# Editing a minibinder against a 4-fold beta flower domain-containing protein

The target is a 4-fold beta flower domain-containing protein from the Patescibacteria group.

Target sequence: MEEIDVIYNRYGTPMLRLLEDGRLVSFTGKSIGFIKESNLFNYSGEYCGWFENGIMRDQNGHCVGFGENASDFPAPFFPFKQFKPFPGFVEFEPFRPFTGFIPFKPLKTFSWSEKDPISLFFK

Starting binder: QFSEEEIRRALAEEDTPASRALLRALDRMDPELSRALYEALGVYLEQRRQAEGDPELQQQFQRFHERRQRAMLDWLEEQGLFDEFERRQQ

Computed backbone of the complex, before any changes:
Amino acid sequence: MEEIDVIYNRYGTPMLRLLEDGRLVSFTGKSIGFIKESNLFNYSGEYCGWFENGIMRDQNGHCVGFGENASDFPAPFFPFKQFKPFPGFVEFEPFRPFTGFIPFKPLKTFSWSEKDPISLFFK
Amino acid sequence: QFSEEEIRRALAEEDTPASRALLRALDRMDPELSRALYEALGVYLEQRRQAEGDPELQQQFQRFHERRQRAMLDWLEEQGLFDEFERRQQ
């Protein structure tokens, strides 16, 4: 399964790997969430936010993280990226649940979210 | 940390179609919005300084600068703060 992007937090720390099947995995190989038509879901099927033009956003339109080629705007300016660790063995993916309601997207902001790319998928 | 005066001076020194358009837009935009953009520009200038003499950081800086500049100008045009004529420098 090919890695097609890496999501960095507000400090430039690599947090998640986006795989070609839409799965978002940690660098320890744990399945954190998945993307479906730019929308982000956890493994309870809850909508968490979206990923557009290389930027992951929460349900308030704040930036949660940025990809290798982030270009979306408005957005904060991103830090320099830190080195990626060697990825761990990728676990078998949990069954993807039936996904929940997708609300209308809010306006994008210049602000960083209180959530990071991993915590976005948890309460 | 850069003051608004320092940011404006740096943009004027760049003297590109994009930097000139940005200076004009900053003068015309709502104060709350201009404050947010000045904060973002401060980060840009700091990154430019940090990248001096570091080829890896220079590469990262160039990649993001080009993409962010285009996205920013497109967004300013959408907000009515940027004229396509100004962008072309005709």
């Amino acid at each position: 399964m090919e890695e097609i992007d890496v999501i960095y937090n507000r400090y430039g720390t690599p947090m998640l790997r986006l795989l070609e099947d839409g799965r978002l995995v940690s660098f320890t190989g744990k399945s954190i969430g998945f993307i479906k038509e730019s929308n982000l879901f956890n493994y309870s099927g809850e909508y968490c936010g979206w990923f557009e033009n290389g930027i992951m956003r929460d349900q308030n339109g704040h930036c949660v993280g940025f990809g290798e080629n982030a270009s979306d705007f408005p957005a904060p300016f991103f830090p320099f990226k830190q080195f990626k660790p060697f990825p761990g063995f990728v676990e078998f993916e949990p069954f993807r649940p039936f996904t929940g309601f997708i609300p209308f997207k809010p306006l994008k902001t210049f602000s960083w979210s209180e959530k990071d790319p991993i915590s976005l998928f948890f309460k | 940390q850069f003051s608004e005066e320092e940011i404006r001076r740096a943009l004027a020194e760049e003297d590109t179609p994009a930097s000139r358009a940005l200076l004009r837009a900053l003068d015309r935009m709502d104060p709350e919005l201009s404050r947010a953009l000045y904060e973002a520009l401060g980060v840009y200038l700091e990154q430019r300084r940090q990248a001096e003499g570091d080829p890896e950081l220079q590469q990262q800086f160039q990649r993001f600068h080009e993409r962010r500049q285009r996205a920013m100008l497109d967004w300013l045009e959408e907000q009515g703060l940027f004229d396509e004529f100004e962008r072309r420098q005709q």

All structures and binding changes here are computed, and none is confirmed by measurement.

## A51V/L57V

If the binder carries A51V/L57V, does binding get stronger?

Prediction: No, it weakens. In the starting binder, A51 on helix 3 grazes target F80, and L57 on helix 4 packs against it. With both changed to valine, the complex cannot be modelled reliably, so the cause is uncertain.

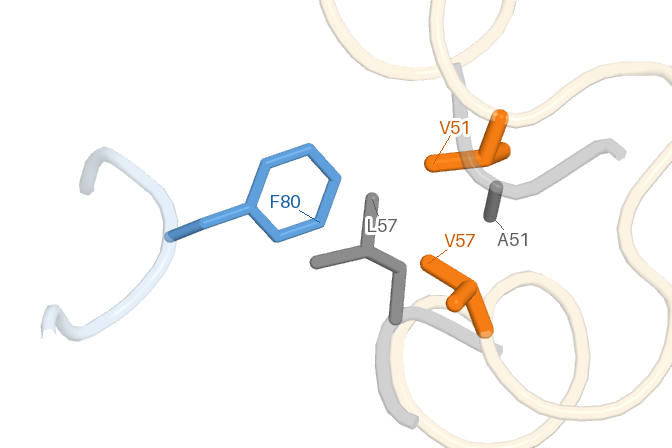
A51V and L57V near target F80, with old side chains gray, new ones orange and target residues blue. Here and below, any dashes link polar atoms that lie close in one sampled model; a bond that most other predictions lack is treated as absent in the text.

## Q50P/A71V

After Q50P/A71V, does binding go down?

Prediction: Yes, it goes down. Binder Q50 only brushes target F80, and binder A71 brushes target S71 and F73. The variant has no dependable pose. Proline may disturb helix 3, but its effect is not isolated.

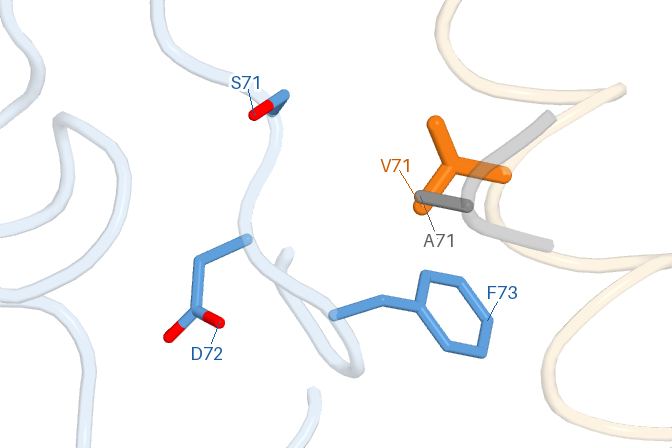
A71V beside target S71, D72 and F73.

## Q62E

Does Q62E strengthen or weaken binding?

Prediction: It strengthens it, and the variant becomes the current lead. Neither side chain at this helix 4 position steadily touches the target. Elsewhere, binder L37 gains target F110 while binder F64 loses target A70. These shifts do not clearly explain the improvement.

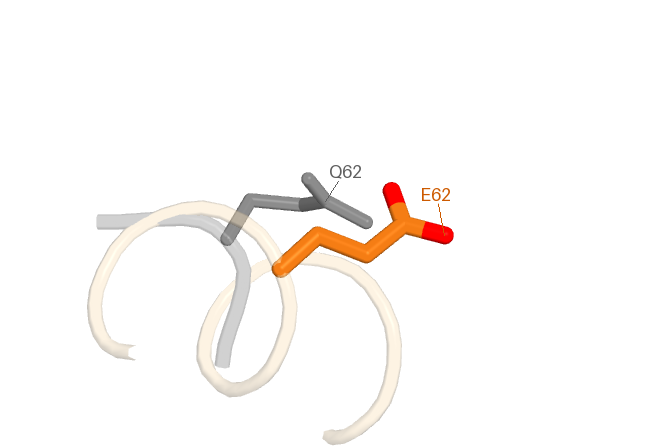
Q62E, with no target residue close enough to draw.

## A40V/F64Q

Is A40V/F64Q expected to increase affinity?

Prediction: Yes, greatly, and both edits join the current lead. On helix 3, A40 touches only target F77, whereas valine also reaches P76 and F110. On helix 4, F64 has no steady contact, whereas glutamine packs against target F77 and F78 and hydrogen-bonds to the F78 backbone. Binder F61 also gains target F77. Fuller nonpolar packing and a partner for the loop backbone may both contribute.

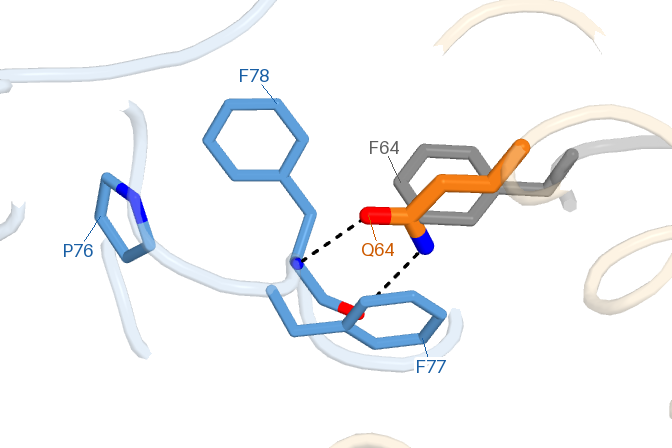
F64Q beside target P76, F77 and F78.

## R67F

Does R67F bind better or worse than the current lead?

Prediction: Much worse. Phenylalanine keeps the arginine's packing against target N69 and S71 but cannot form its hydrogen bond to N69. This polar patch probably suits a polar partner, and a new contact between binder L37 and target F73 does not compensate.

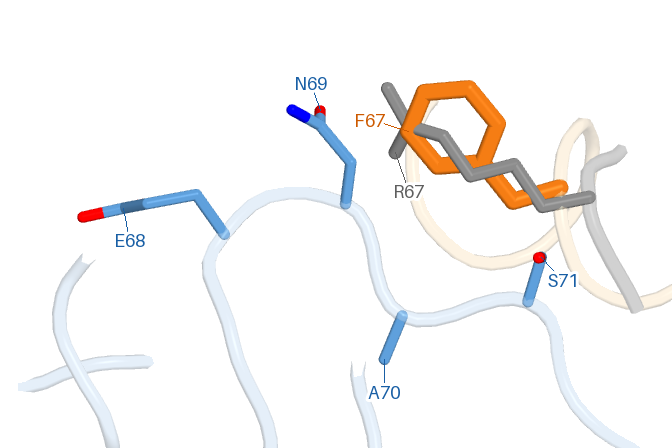
R67F beside target E68, N69, A70 and S71.

## V40K/V43A/R63M

With V40K/V43A/R63M, does binding get stronger?

Prediction: No, it weakens sharply. Binder K40 reaches target F73 and hydrogen-bonds to the A75 and P76 backbone, but gives up valine's packing on P76 and F77. Binder A43 still touches target F77, while M63 loses the arginine's hydrogen bond to target N69. Binder Y44, F61 and Q64 all leave target F77, suggesting that the new bonds cannot replace packing around that ring.

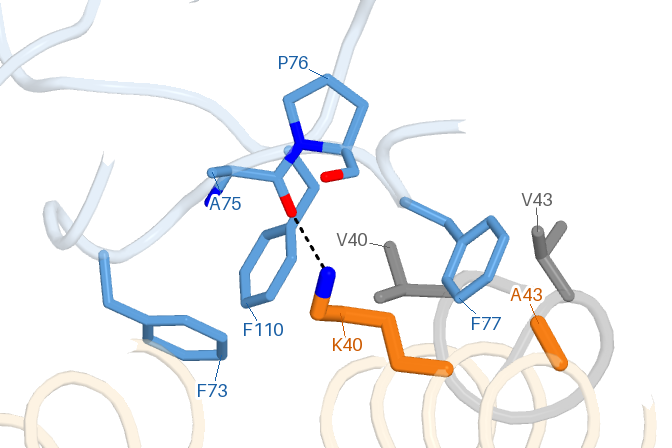
V40K and V43A among target F73, A75, P76, F77 and F110.

## L57T/Q60T/F61Y

Does binding drop after L57T/Q60T/F61Y?

Prediction: Yes, steeply. In the current lead, L57 and Q60 pack against target F80, Q60 hydrogen-bonds to the target K81 backbone, and F61 meets target F77. No reliable pose emerges for the variant. Added hydroxyls may suit these aromatic partners poorly.

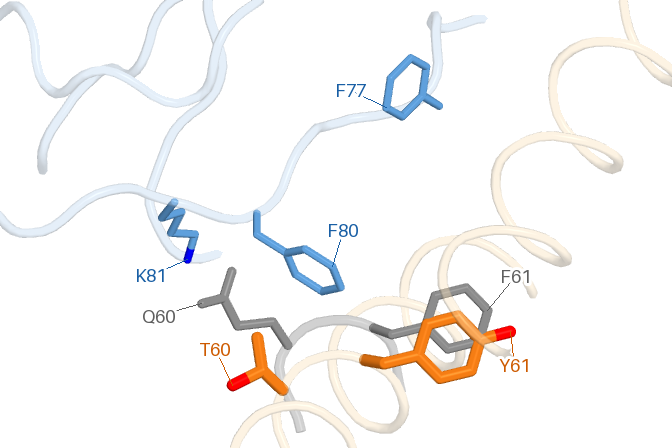
Q60T and F61Y near target F77, F80 and K81.

## V40I/Y44M/Q50R

Does V40I/Y44M/Q50R strengthen or weaken binding?

Prediction: It weakens it greatly. Binder I40 trades target P76 for F73, M44 keeps tyrosine's contact with target F77, and R50 packs against target F80 where glutamine only grazes it. Binder F61 and Q64 lose target F77. Extra bulk at position 40 may shift the fit, though any of these edits could be responsible.

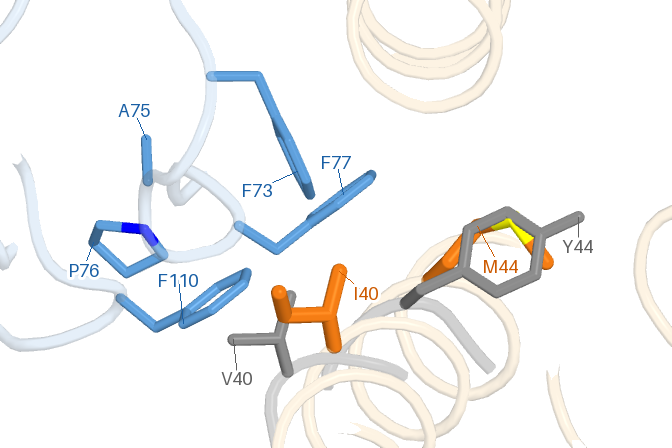
V40I and Y44M among target F73, A75, P76, F77 and F110.

## F61L

Should F61L increase affinity?

Prediction: No, a large decrease is expected. Phenylalanine packs against target F77, whereas leucine merely skims target F80. Binder V40 also loses target F77 and F110, and binder L37 loses F110. The ring apparently supports packing beyond its own contact, so being hydrophobic is not enough here.

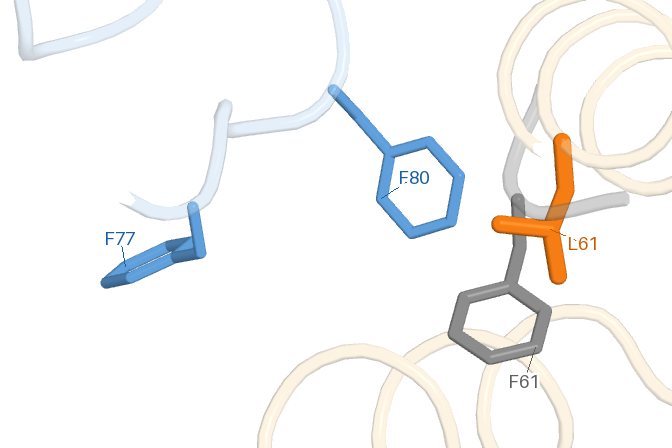
F61L near target F77 and F80.

## Y44M/A51H

Is Y44M/A51H a better or worse binder than the current lead?

Prediction: Far worse. Binder M44 retains target F77, and H51 packs against target F80 more fully than alanine. However, binder V40 loses target P76, and Q64 loses both target F77 and its hydrogen bond to the F78 backbone. Extra contact at F80 seems a poor exchange for these.

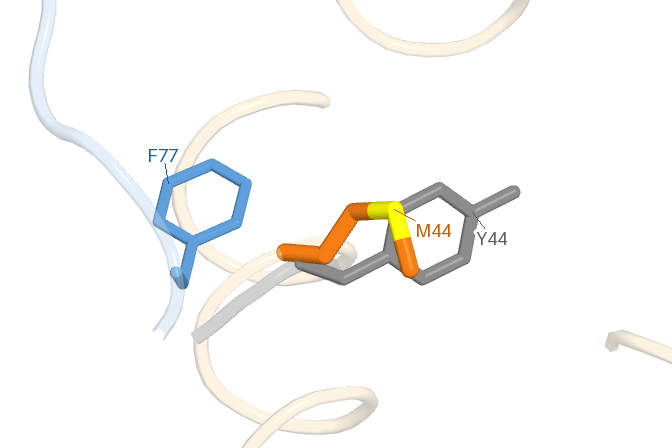
Y44M beside target F77.

## L37M/Q47M/Q64H

If the binder carries L37M/Q47M/Q64H, does it bind more tightly?

Prediction: No, much less tightly. Binder M37 adds target F73 to leucine's contact with F110. Binder M47 and H64 both touch target F78, but neither keeps glutamine's hydrogen bond to its backbone or its packing on F77. The amides probably suit this spot because they pair with the backbone while lying against a ring.

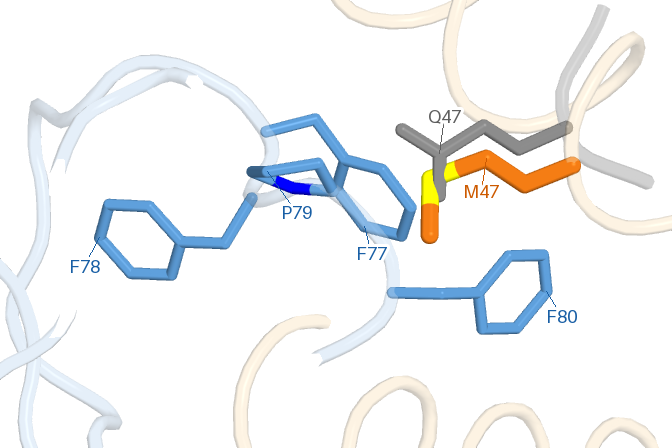
Q47M beside target F77, F78, P79 and F80.

## F61M/R63Q/W75L

After F61M/R63Q/W75L, does binding fall?

Prediction: Yes, sharply. In the current lead, F61 meets target F77, R63 hydrogen-bonds to target N69, and W75 spans target F73, P74 and F110. The variant cannot be placed with confidence. Smaller side chains may fail to cover what the rings cover.

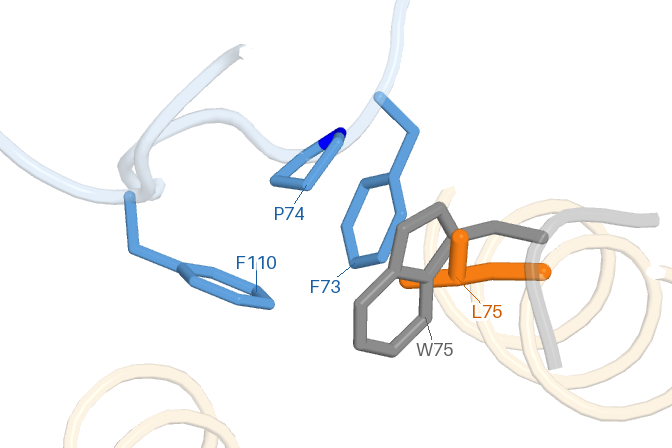
W75L near target F73, P74 and F110.

## Y44R/H65T/L76F

Does Y44R/H65T/L76F strengthen or weaken binding?

Prediction: It strengthens it, and all three edits join the current lead. Binder R44 packs against target F77 as tyrosine does, plausibly through its long stem or flat tip. T65 and F76, replacing binder residues without steady contacts, lightly touch target F77 and F73, respectively. Binder R68 leaves target F73 for S71 and F78 and adds a hydrogen bond to the D72 backbone. That rearrangement may help, but no single edit can be credited.

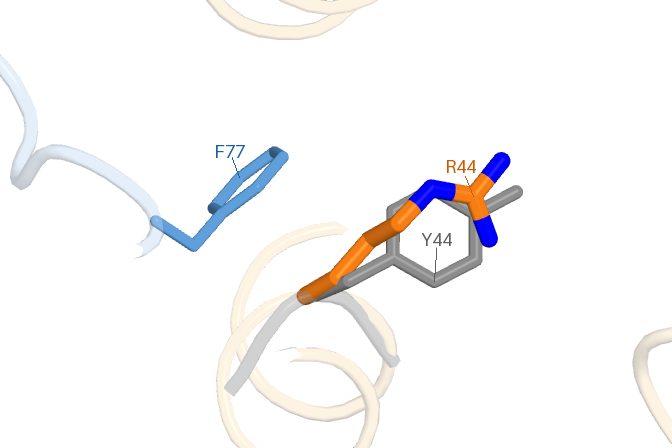
Y44R beside target F77.

## Q60E/R67Y

Is Q60E/R67Y expected to raise affinity?

Prediction: No, a decrease is expected. Binder E60 stays against target F80 but swaps a hydrogen bond to the K81 backbone for a salt bridge with K81. Binder Y67 keeps a hydrogen bond to target N69 and adds packing on S71. Neighboring R68 gains packing on target A75 but loses F78 and its bond to the D72 backbone. The lost backbone bonds may outweigh the salt bridge.

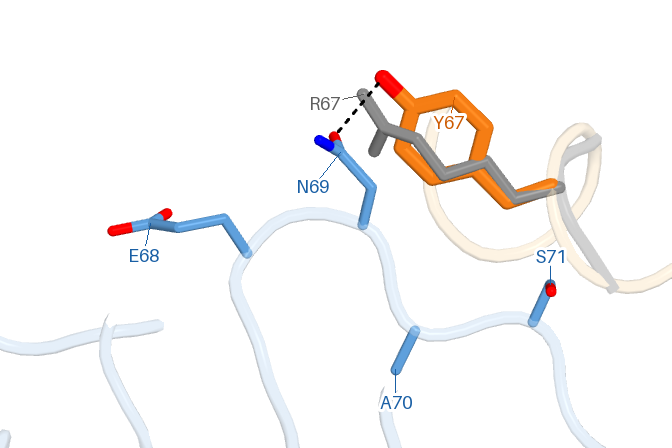
R67Y beside target E68, N69, A70 and S71.

## L37A/F61D/R68E

Does L37A/F61D/R68E bind better or worse than the current lead?

Prediction: Much worse. The edits remove side chains that pack against target F110 (L37) and F77 (F61), plus R68, which hydrogen-bonds to the target backbone at D72, A75 and P76. No trustworthy pose results. Aspartate is probably a poor partner for a ring, and glutamate cannot donate hydrogen bonds as arginine does.

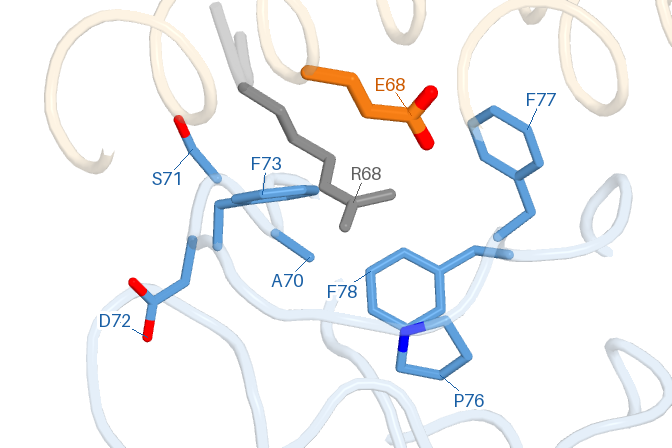
R68E near target A70, S71, D72, F73, P76, F77 and F78.

## Q1G/A71P

With Q1G/A71P, does binding get stronger?

Prediction: No, it stays about the same, and neither edit is kept. Binder position 1 has no steady target contact either way. At binder position 71, proline keeps alanine's contact with target D72 and adds S71, with no evident benefit.

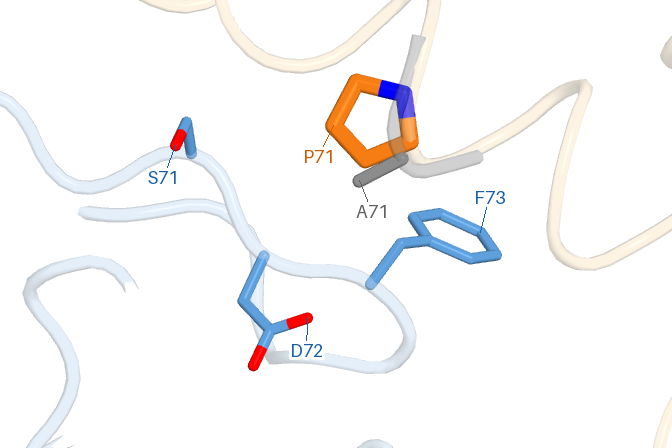
A71P beside target S71, D72 and F73, in the Q1G/A71P variant.

## A36E/A71P

Does binding go down after A36E/A71P?

Prediction: No, it stays about level, and the current lead stands. Binder E36 packs against target F110 as alanine does, P71 again touches target S71 and D72, and binder L33 regains target F110. Both edited positions appear to tolerate these changes.

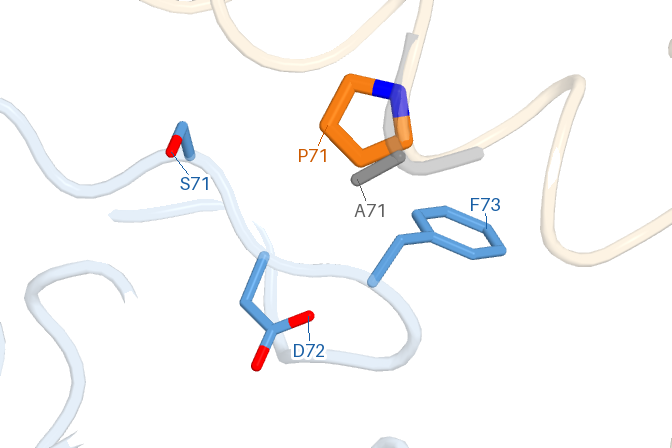
A71P beside target S71, D72 and F73, in the A36E/A71P variant.

## What does this target want from a binder?

The best design carries A40V/Y44R/Q62E/F64Q/H65T/L76F. It has a confidently modelled interface and is predicted to bind far better than the start.

Final binder: QFSEEEIRRALAEEDTPASRALLRALDRMDPELSRALYEVLGVRLEQRRQAEGDPELQQQFERQTERRQRAMLDWFEEQGLFDEFERRQQ

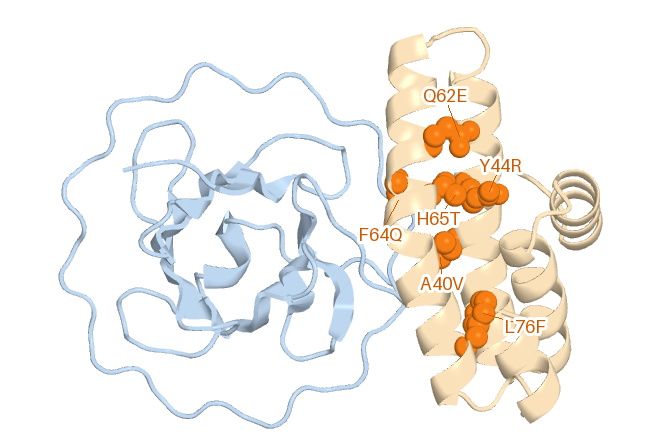
The final complex, with the target pale blue, the binder pale orange and side chains that differ from the start as orange spheres.

The predictions favor close packing from binder helices 3 and 4 against the target's aromatic loops. Around target F77, they favor a compact valine at binder position 40 and phenylalanine at 61, alongside V43 and R44. Binder L57 covers target F80, while L37 and W75 meet target F110, with W75 also spanning F73 and P74.

They also favor polar partners for the loops: binder glutamines 47 and 64 for the target F78 backbone, glutamine 60 for the K81 backbone, arginine 68 for the D72, A75 and P76 backbone, and arginine 67 for the N69 region.

The models disfavor replacing binder F61, putting a ring at 67, going larger than valine at 40, or giving up glutamine's backbone hydrogen bonds for other contacts. The evidence is firmest for F61 and R67, where single edits isolate the effect; the other preferences are inferred from contacts and combined edits.